User: How does a nanobody grip a site where exposed aromatic and aliphatic side chains sit among charged ones? The target is a phosphoribulokinase/uridine kinase domain-containing protein from Bacilli.

Target sequence: MINKTTDKTFLLGIDGCGGAGKSTLAQAFKEVDANNVTVIHMDDFYKPSILREPEKKEEIGGNWDCERVKKQILLPLSKNQSTKYQRYDWNRDELAEWHDVPAGGLVVIEGCYSLINNLNEFYDYKIWVDTPRDLRLSRGIERDGEGNRHLWEDLWMPAEEQYIREQQPLKTVDLRVDGTGKESDIKNLELTFL

Starting nanobody: EVKLVESGGGLVQPGGSLRLSCAASGSFSSFYAEGWYRQTPGKQRDLVADIINATKINYGDSVKGRFTISRDNTKNTVYLQMNSLKPEDTAVYYCYGVRGPRGIYWGQGTQVTVSS

Reply: It has to cover the greasy surfaces while giving any polar group it buries a partner. All structures and binding changes here are computed, not measured. Numbering runs sequentially along each chain, with no antibody scheme.

User: The first round tries Y32Q+T55V+P101G on the nanobody. What happens?

Reply: Predicted affinity falls, and the variant has no reliable pose. In the starting design, Y32 in CDR1 hydrogen-bonds to the target's Y46 and N63, while P101 in CDR3 rests against its W64, W90 and W156. T55 in CDR2 makes no lasting contact. Losing either ring could matter, but the effects cannot be separated.

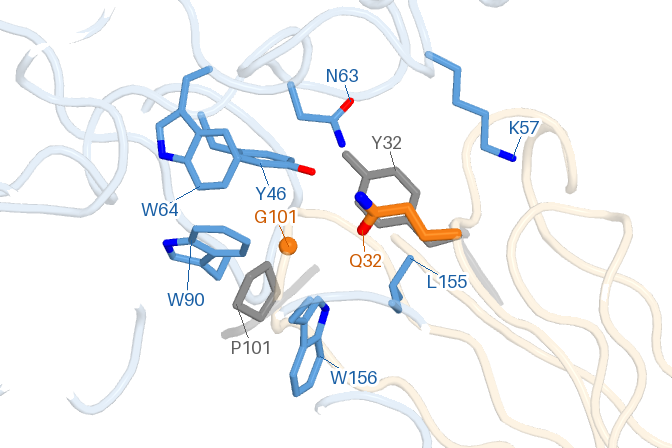
P101G and Y32Q near target Y46, N63, W64, W90 and W156, with old side chains gray, new ones orange and target residues blue. Throughout, dashed lines are the polar contacts of just the one model drawn; a bond that most other predictions lack is treated as absent in the text.

User: What about S30T+V98M+P101I?

Reply: Predicted affinity falls sharply, with no convincing placement. The binder's S30 had a backbone hydrogen bond to target R52, and its V98 lay against target L151 and W156. Methionine and isoleucine are hydrophobic, so shape may be the problem, though no single mutation can be blamed.

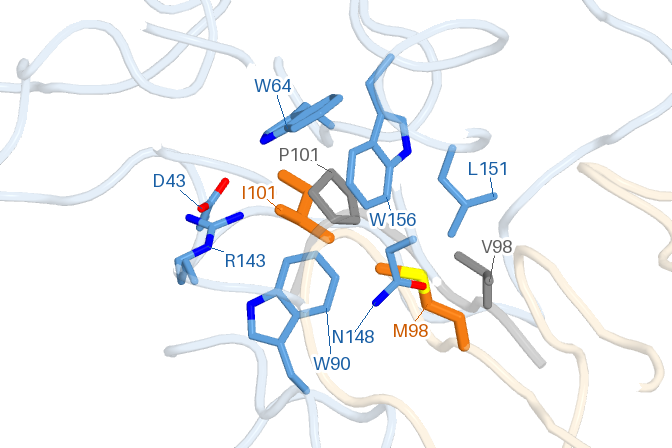
P101I and V98M near target W64, W90, L151 and W156.

User: And I52L+G100R+P101N?

Reply: Again predicted affinity falls a long way, and the pose is uncertain. The binder's I52 had covered target L155, while G100 only grazed target Y46, W90 and W156. Replacing glycine and proline together may reshape CDR3, besides bringing polar groups to an aromatic surface. The starting design stays.

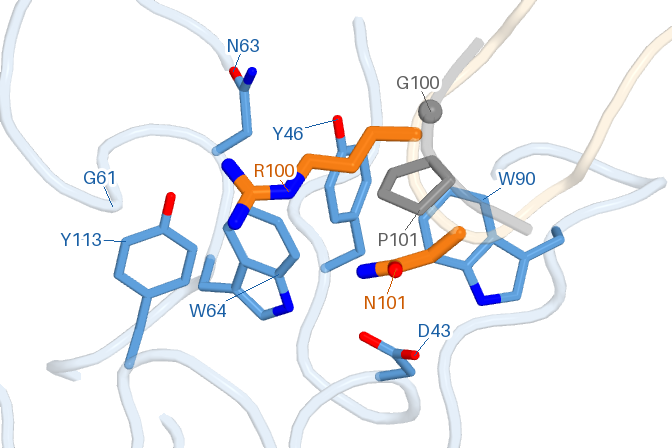
G100R and P101N laid onto the earlier design's pose, near target Y46, W64 and W90.

User: What does N58H do?

Reply: Predicted affinity rises, making this the best design so far. N58 in CDR2 had no consistent partner, whereas histidine hydrogen-bonds to target D154. That bond plausibly helps, even though two others disappear: from binder Y37 to target H150, and from binder R99 to the backbone of target W90.

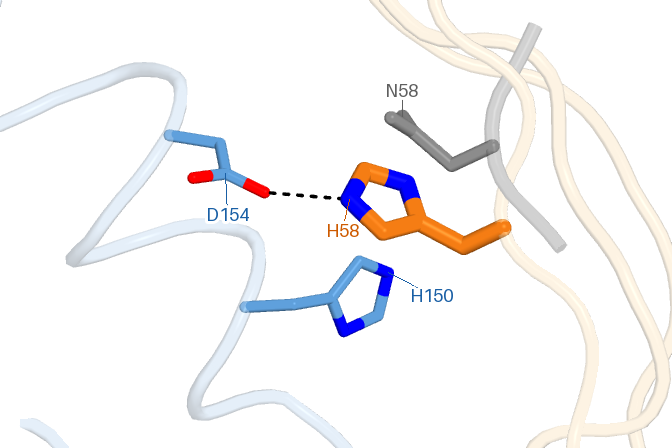
N58H beside target H150 and D154.

User: With H58 carried forward, how does G100V fare?

Reply: It brings a large fall in predicted affinity, and no dependable pose. Glycine hardly contacted target Y46, W90 and W156, yet this mutation alone is enough. I infer that the loop needs glycine's small size or its unusual backbone freedom.

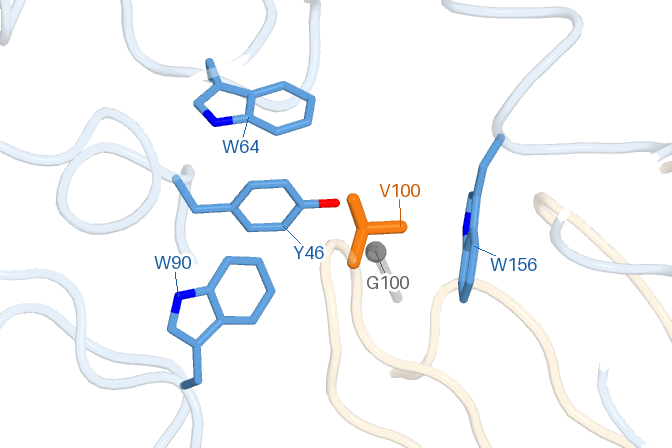
G100V among target Y46, W64, W90 and W156.

User: What comes of Y32F+D50E+G100S?

Reply: Predicted affinity falls steeply, leaving the binding geometry unresolved. Phenylalanine lacks the hydroxyl that linked binder Y32 to target N63, and glutamate lengthens binder D50, which hydrogen-bonded to target H150. Position 100 also gains a side chain. Any of these could contribute.

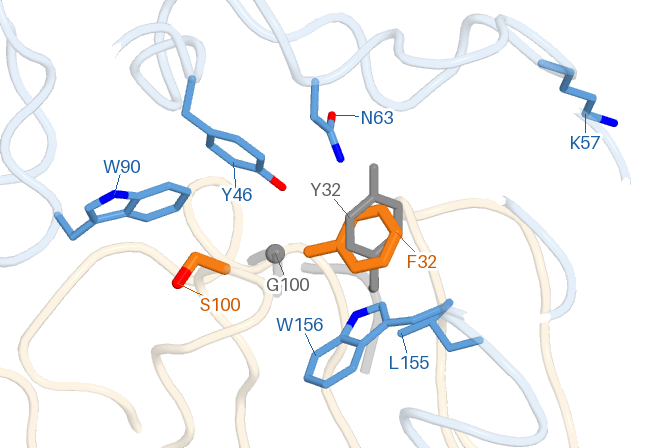
Y32F and G100S near target Y46, N63, W90 and W156.

User: And Y32Q alone?

Reply: This time predicted affinity rises, and Q32 joins H58 in the best design so far. The tyrosine bonded to target N63 and leaned on L155 and W156. Glutamine keeps the L155 contact and hydrogen-bonds to W156, so a slimmer polar side chain seems to suit this spot. The first round's loss probably came from its other mutations, although that variant also lacked H58.

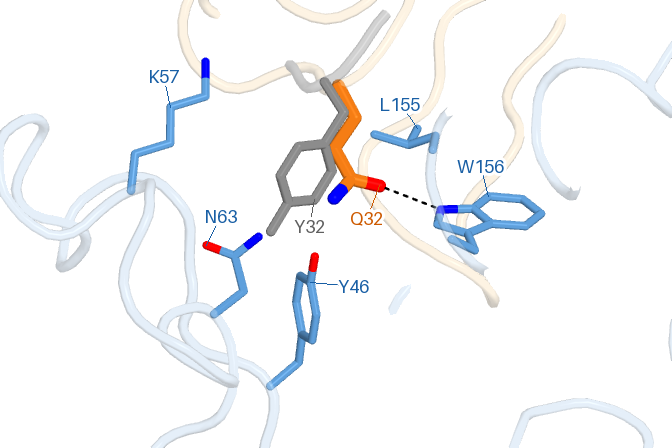
Y32Q near target N63, L155 and W156.

User: Next is S30L+F31Y+R99L. What is the result?

Reply: Predicted affinity rises, and all three mutations are carried forward. In CDR1, L30 trades serine's backbone bond to target R52 for packing against S49, R52 and P54. Y31 makes a backbone hydrogen bond to target K57, which phenylalanine only brushed.

In CDR3, R99 had a salt bridge to target D93 but sat near the positive R52. L99 loses both the attraction and the repulsion, packs against target S49 and D93, and adds a backbone bond to R52 while keeping one to Y46. Better packing and less repulsion could explain the gain, but the credit belongs to the set.

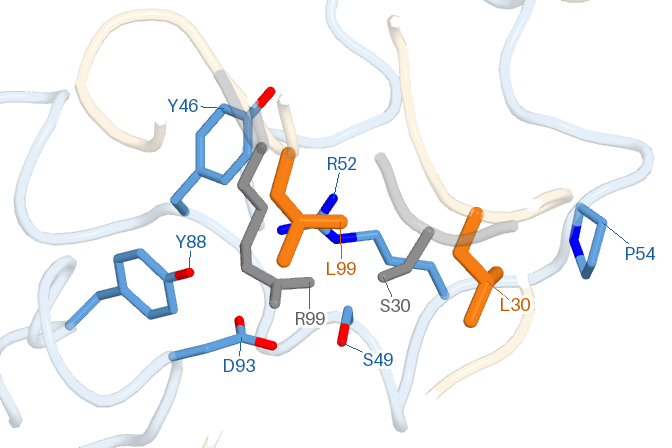
R99L and S30L near target Y46, S49, R52, P54 and D93.

User: How about L30F+L99I+P101S?

Reply: The fall in predicted affinity is large. F30 still meets target R52 and P54 but misses S49. I99 loses leucine's packing and both backbone bonds, and S101 only skims the target tryptophans that proline covered. The binder's G100 gains backbone bonds to target Y46 and W156, apparently too little compensation.

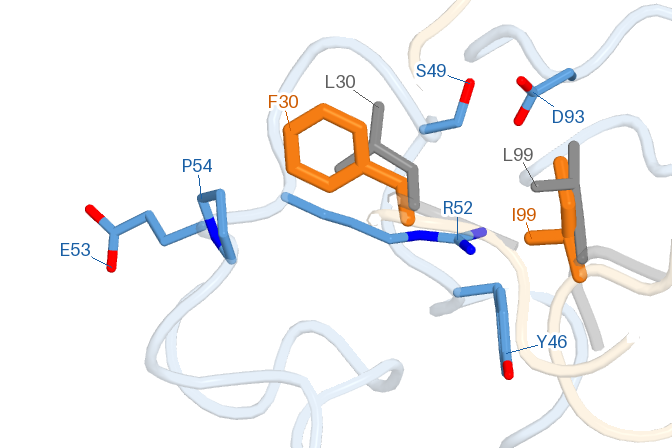
L30F and L99I near target Y46, S49, R52, P54 and D93.

User: What follows from K56L+H58N+P101G?

Reply: Predicted affinity falls. In CDR2, L56 still touches target D154 but cannot form lysine's salt bridge. N58 hydrogen-bonds to D154 here but lacks histidine's packing on H150 and D154, suggesting that histidine offers more than a bond. G101 gains a backbone bond to target W156 but gives up proline's aromatic contacts, and binder R102 loses its salt bridge to target D43. The cost cannot be apportioned.

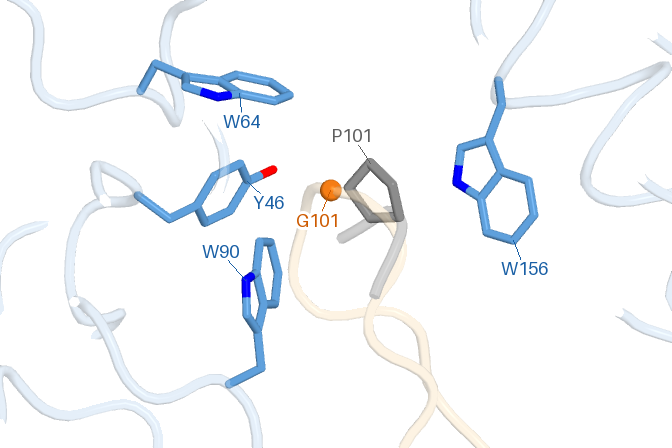
P101G near target Y46, W64, W90 and W156.

User: And S29M+G100F+I104S?

Reply: Predicted affinity falls heavily. M29 in CDR1 keeps serine's contacts with target P54 and K57, while S104 in CDR3 loses what little contact isoleucine had. F100 packs against target Y46, Y88 and W90, but the neighbouring P101 comes off W90. The new ring may displace the loop, though it is not tested alone.

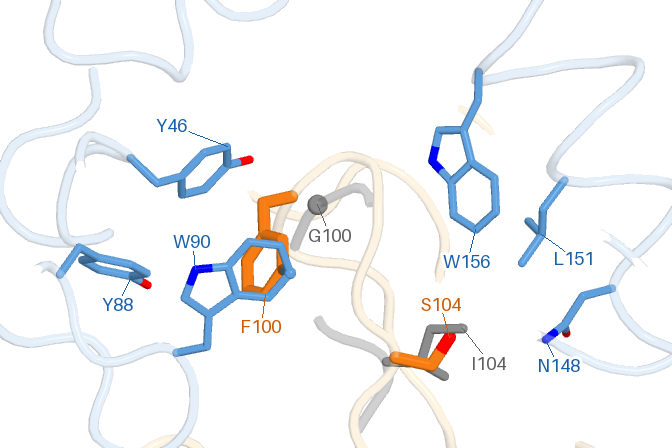
G100F and I104S near target Y46, Y88, W90, L151 and W156.

User: What does V98I change?

Reply: Predicted affinity is about the same, so V98 stays. Both side chains lie against target L151 and W156. Binder Q32 gains packing on W156, while binder Y37 loses its packing on target G147. There seems to be room for an extra carbon, without a clear reward.

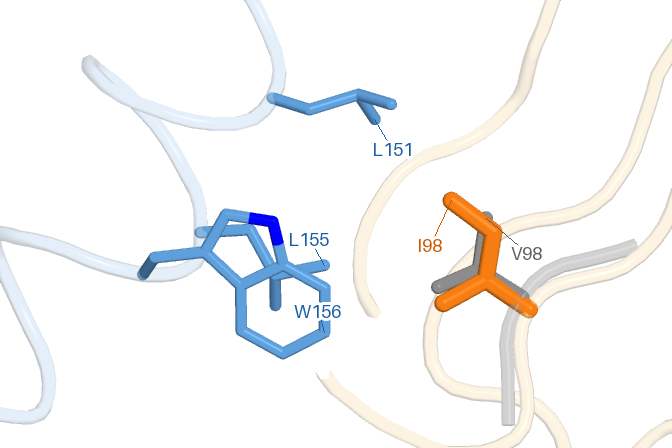
V98I beside target L151, L155 and W156.

User: What about Y105G?

Reply: With this mutation, predicted affinity falls. Y105 in CDR3 hydrogen-bonded to the backbone of target W90, and glycine makes no stable contact. Binder S29 and L99 also lose packing on target P54 and S49, respectively, so the tyrosine may help steady the wider interface.

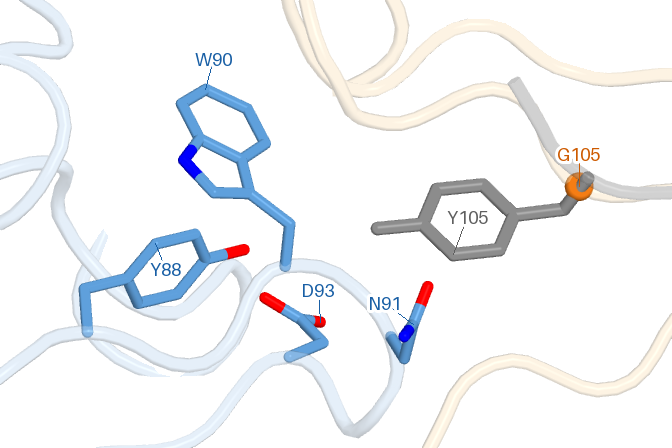
Y105G near target Y88, W90, N91 and D93.

User: How does G100K do?

Reply: Predicted affinity falls markedly. Lysine packs on target W90, which glycine hardly touched, but binder R102 loses its packing on target D43 and turns to W152, W156 and a salt bridge with E160. Binder S29 and Y37 lose packing too. As with valine, a side chain here seems to upset the loop's fit.

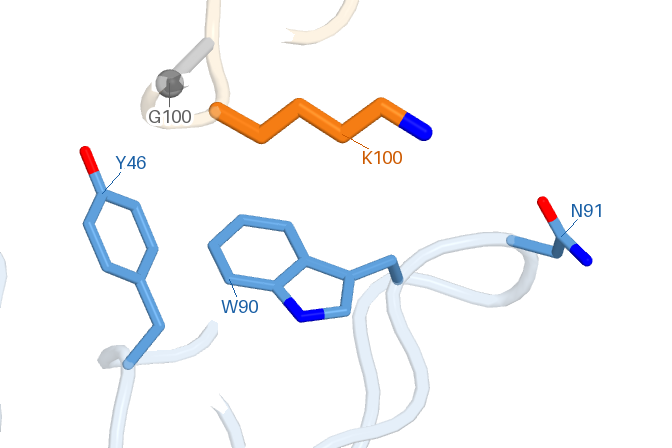
G100K near target Y46, W90 and N91.

User: And A33P+K56R+V98N?

Reply: Predicted affinity falls far, and no trustworthy pose emerges. A33 in CDR1 had little contact with target L151, but proline could distort the binder's backbone. Arginine keeps the charge that K56 offered target D154, while asparagine puts a polar group where V98 met target L151 and W156. Their individual effects are unknown.

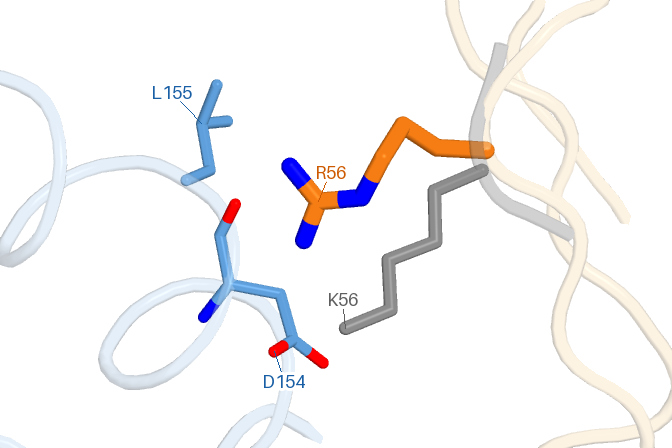
K56R laid onto the earlier design's pose, near target D154 and L155.

User: What happens with H58N+P101G+R102P?

Reply: Here predicted affinity falls. N58 makes only glancing contact with target H150 and D154, and G101 loses proline's aromatic packing. P102 settles against target Y46 and W90 but cannot form arginine's salt bridge to D43. Moving the proline one place along does not appear to offset these combined losses.

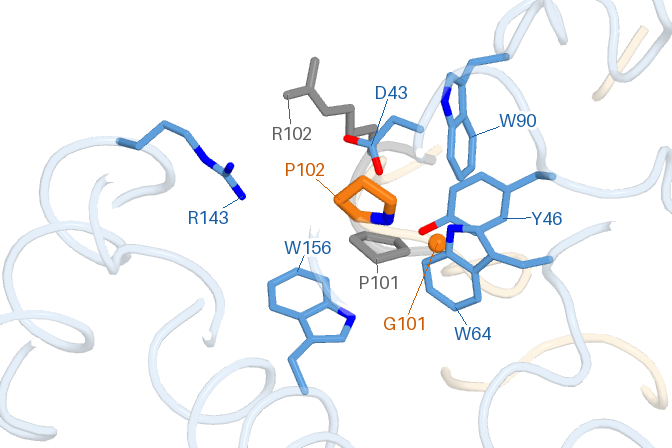
R102P and P101G near target D43, Y46, W64, W90 and W156.

User: Which design is best overall?

Reply: The eighth round's, with S30L+F31Y+Y32Q+N58H+R99L relative to the start. Its predicted affinity is far higher, and its interface is modelled with confidence.

Final nanobody: EVKLVESGGGLVQPGGSLRLSCAASGSFSLYQAEGWYRQTPGKQRDLVADIINATKIHYGDSVKGRFTISRDNTKNTVYLQMNSLKPEDTAVYYCYGVLGPRGIYWGQGTQVTVSS

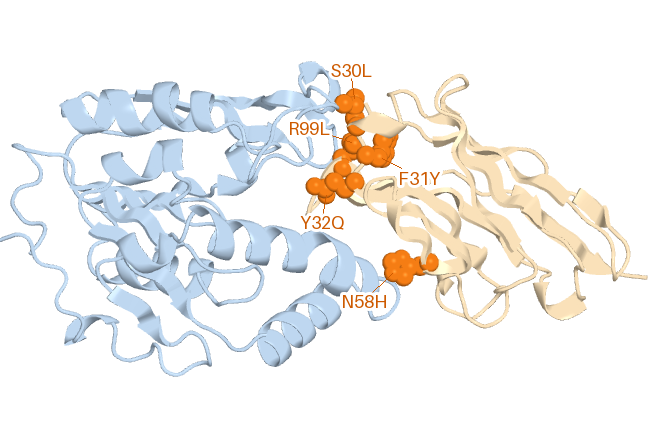
The whole final complex, with the target pale blue, the binder pale orange and side chains that differ from the start as orange spheres.

User: So what does this target want from a binder?

Reply: The predictions favor a CDR3 with glycine at 100 and proline at 101, fitted against the target's Y46, W64, W90 and W156. Around them, they favor valine or isoleucine at 98 for target L151 and W156, arginine at 102 for target D43, and tyrosine at 105 for the W90 backbone.

In CDR2, they favor H58 and K56 facing target D154, with D50 bonded to target H150 and I52 covering L155. In CDR1, glutamine at 32 supplies a hydrogen bond to target W156. Leucines at 30 and 99 cover the target's S49 and R52, and are favored as a set with Y31.

Above all, the predictions argue against a side chain at 100, even one that adds contacts, and against stripping the side chain from 105. Every variant replacing P101 also fares worse, though each carries other mutations, so that evidence is less direct, as it is for D50, I52, K56 and R102.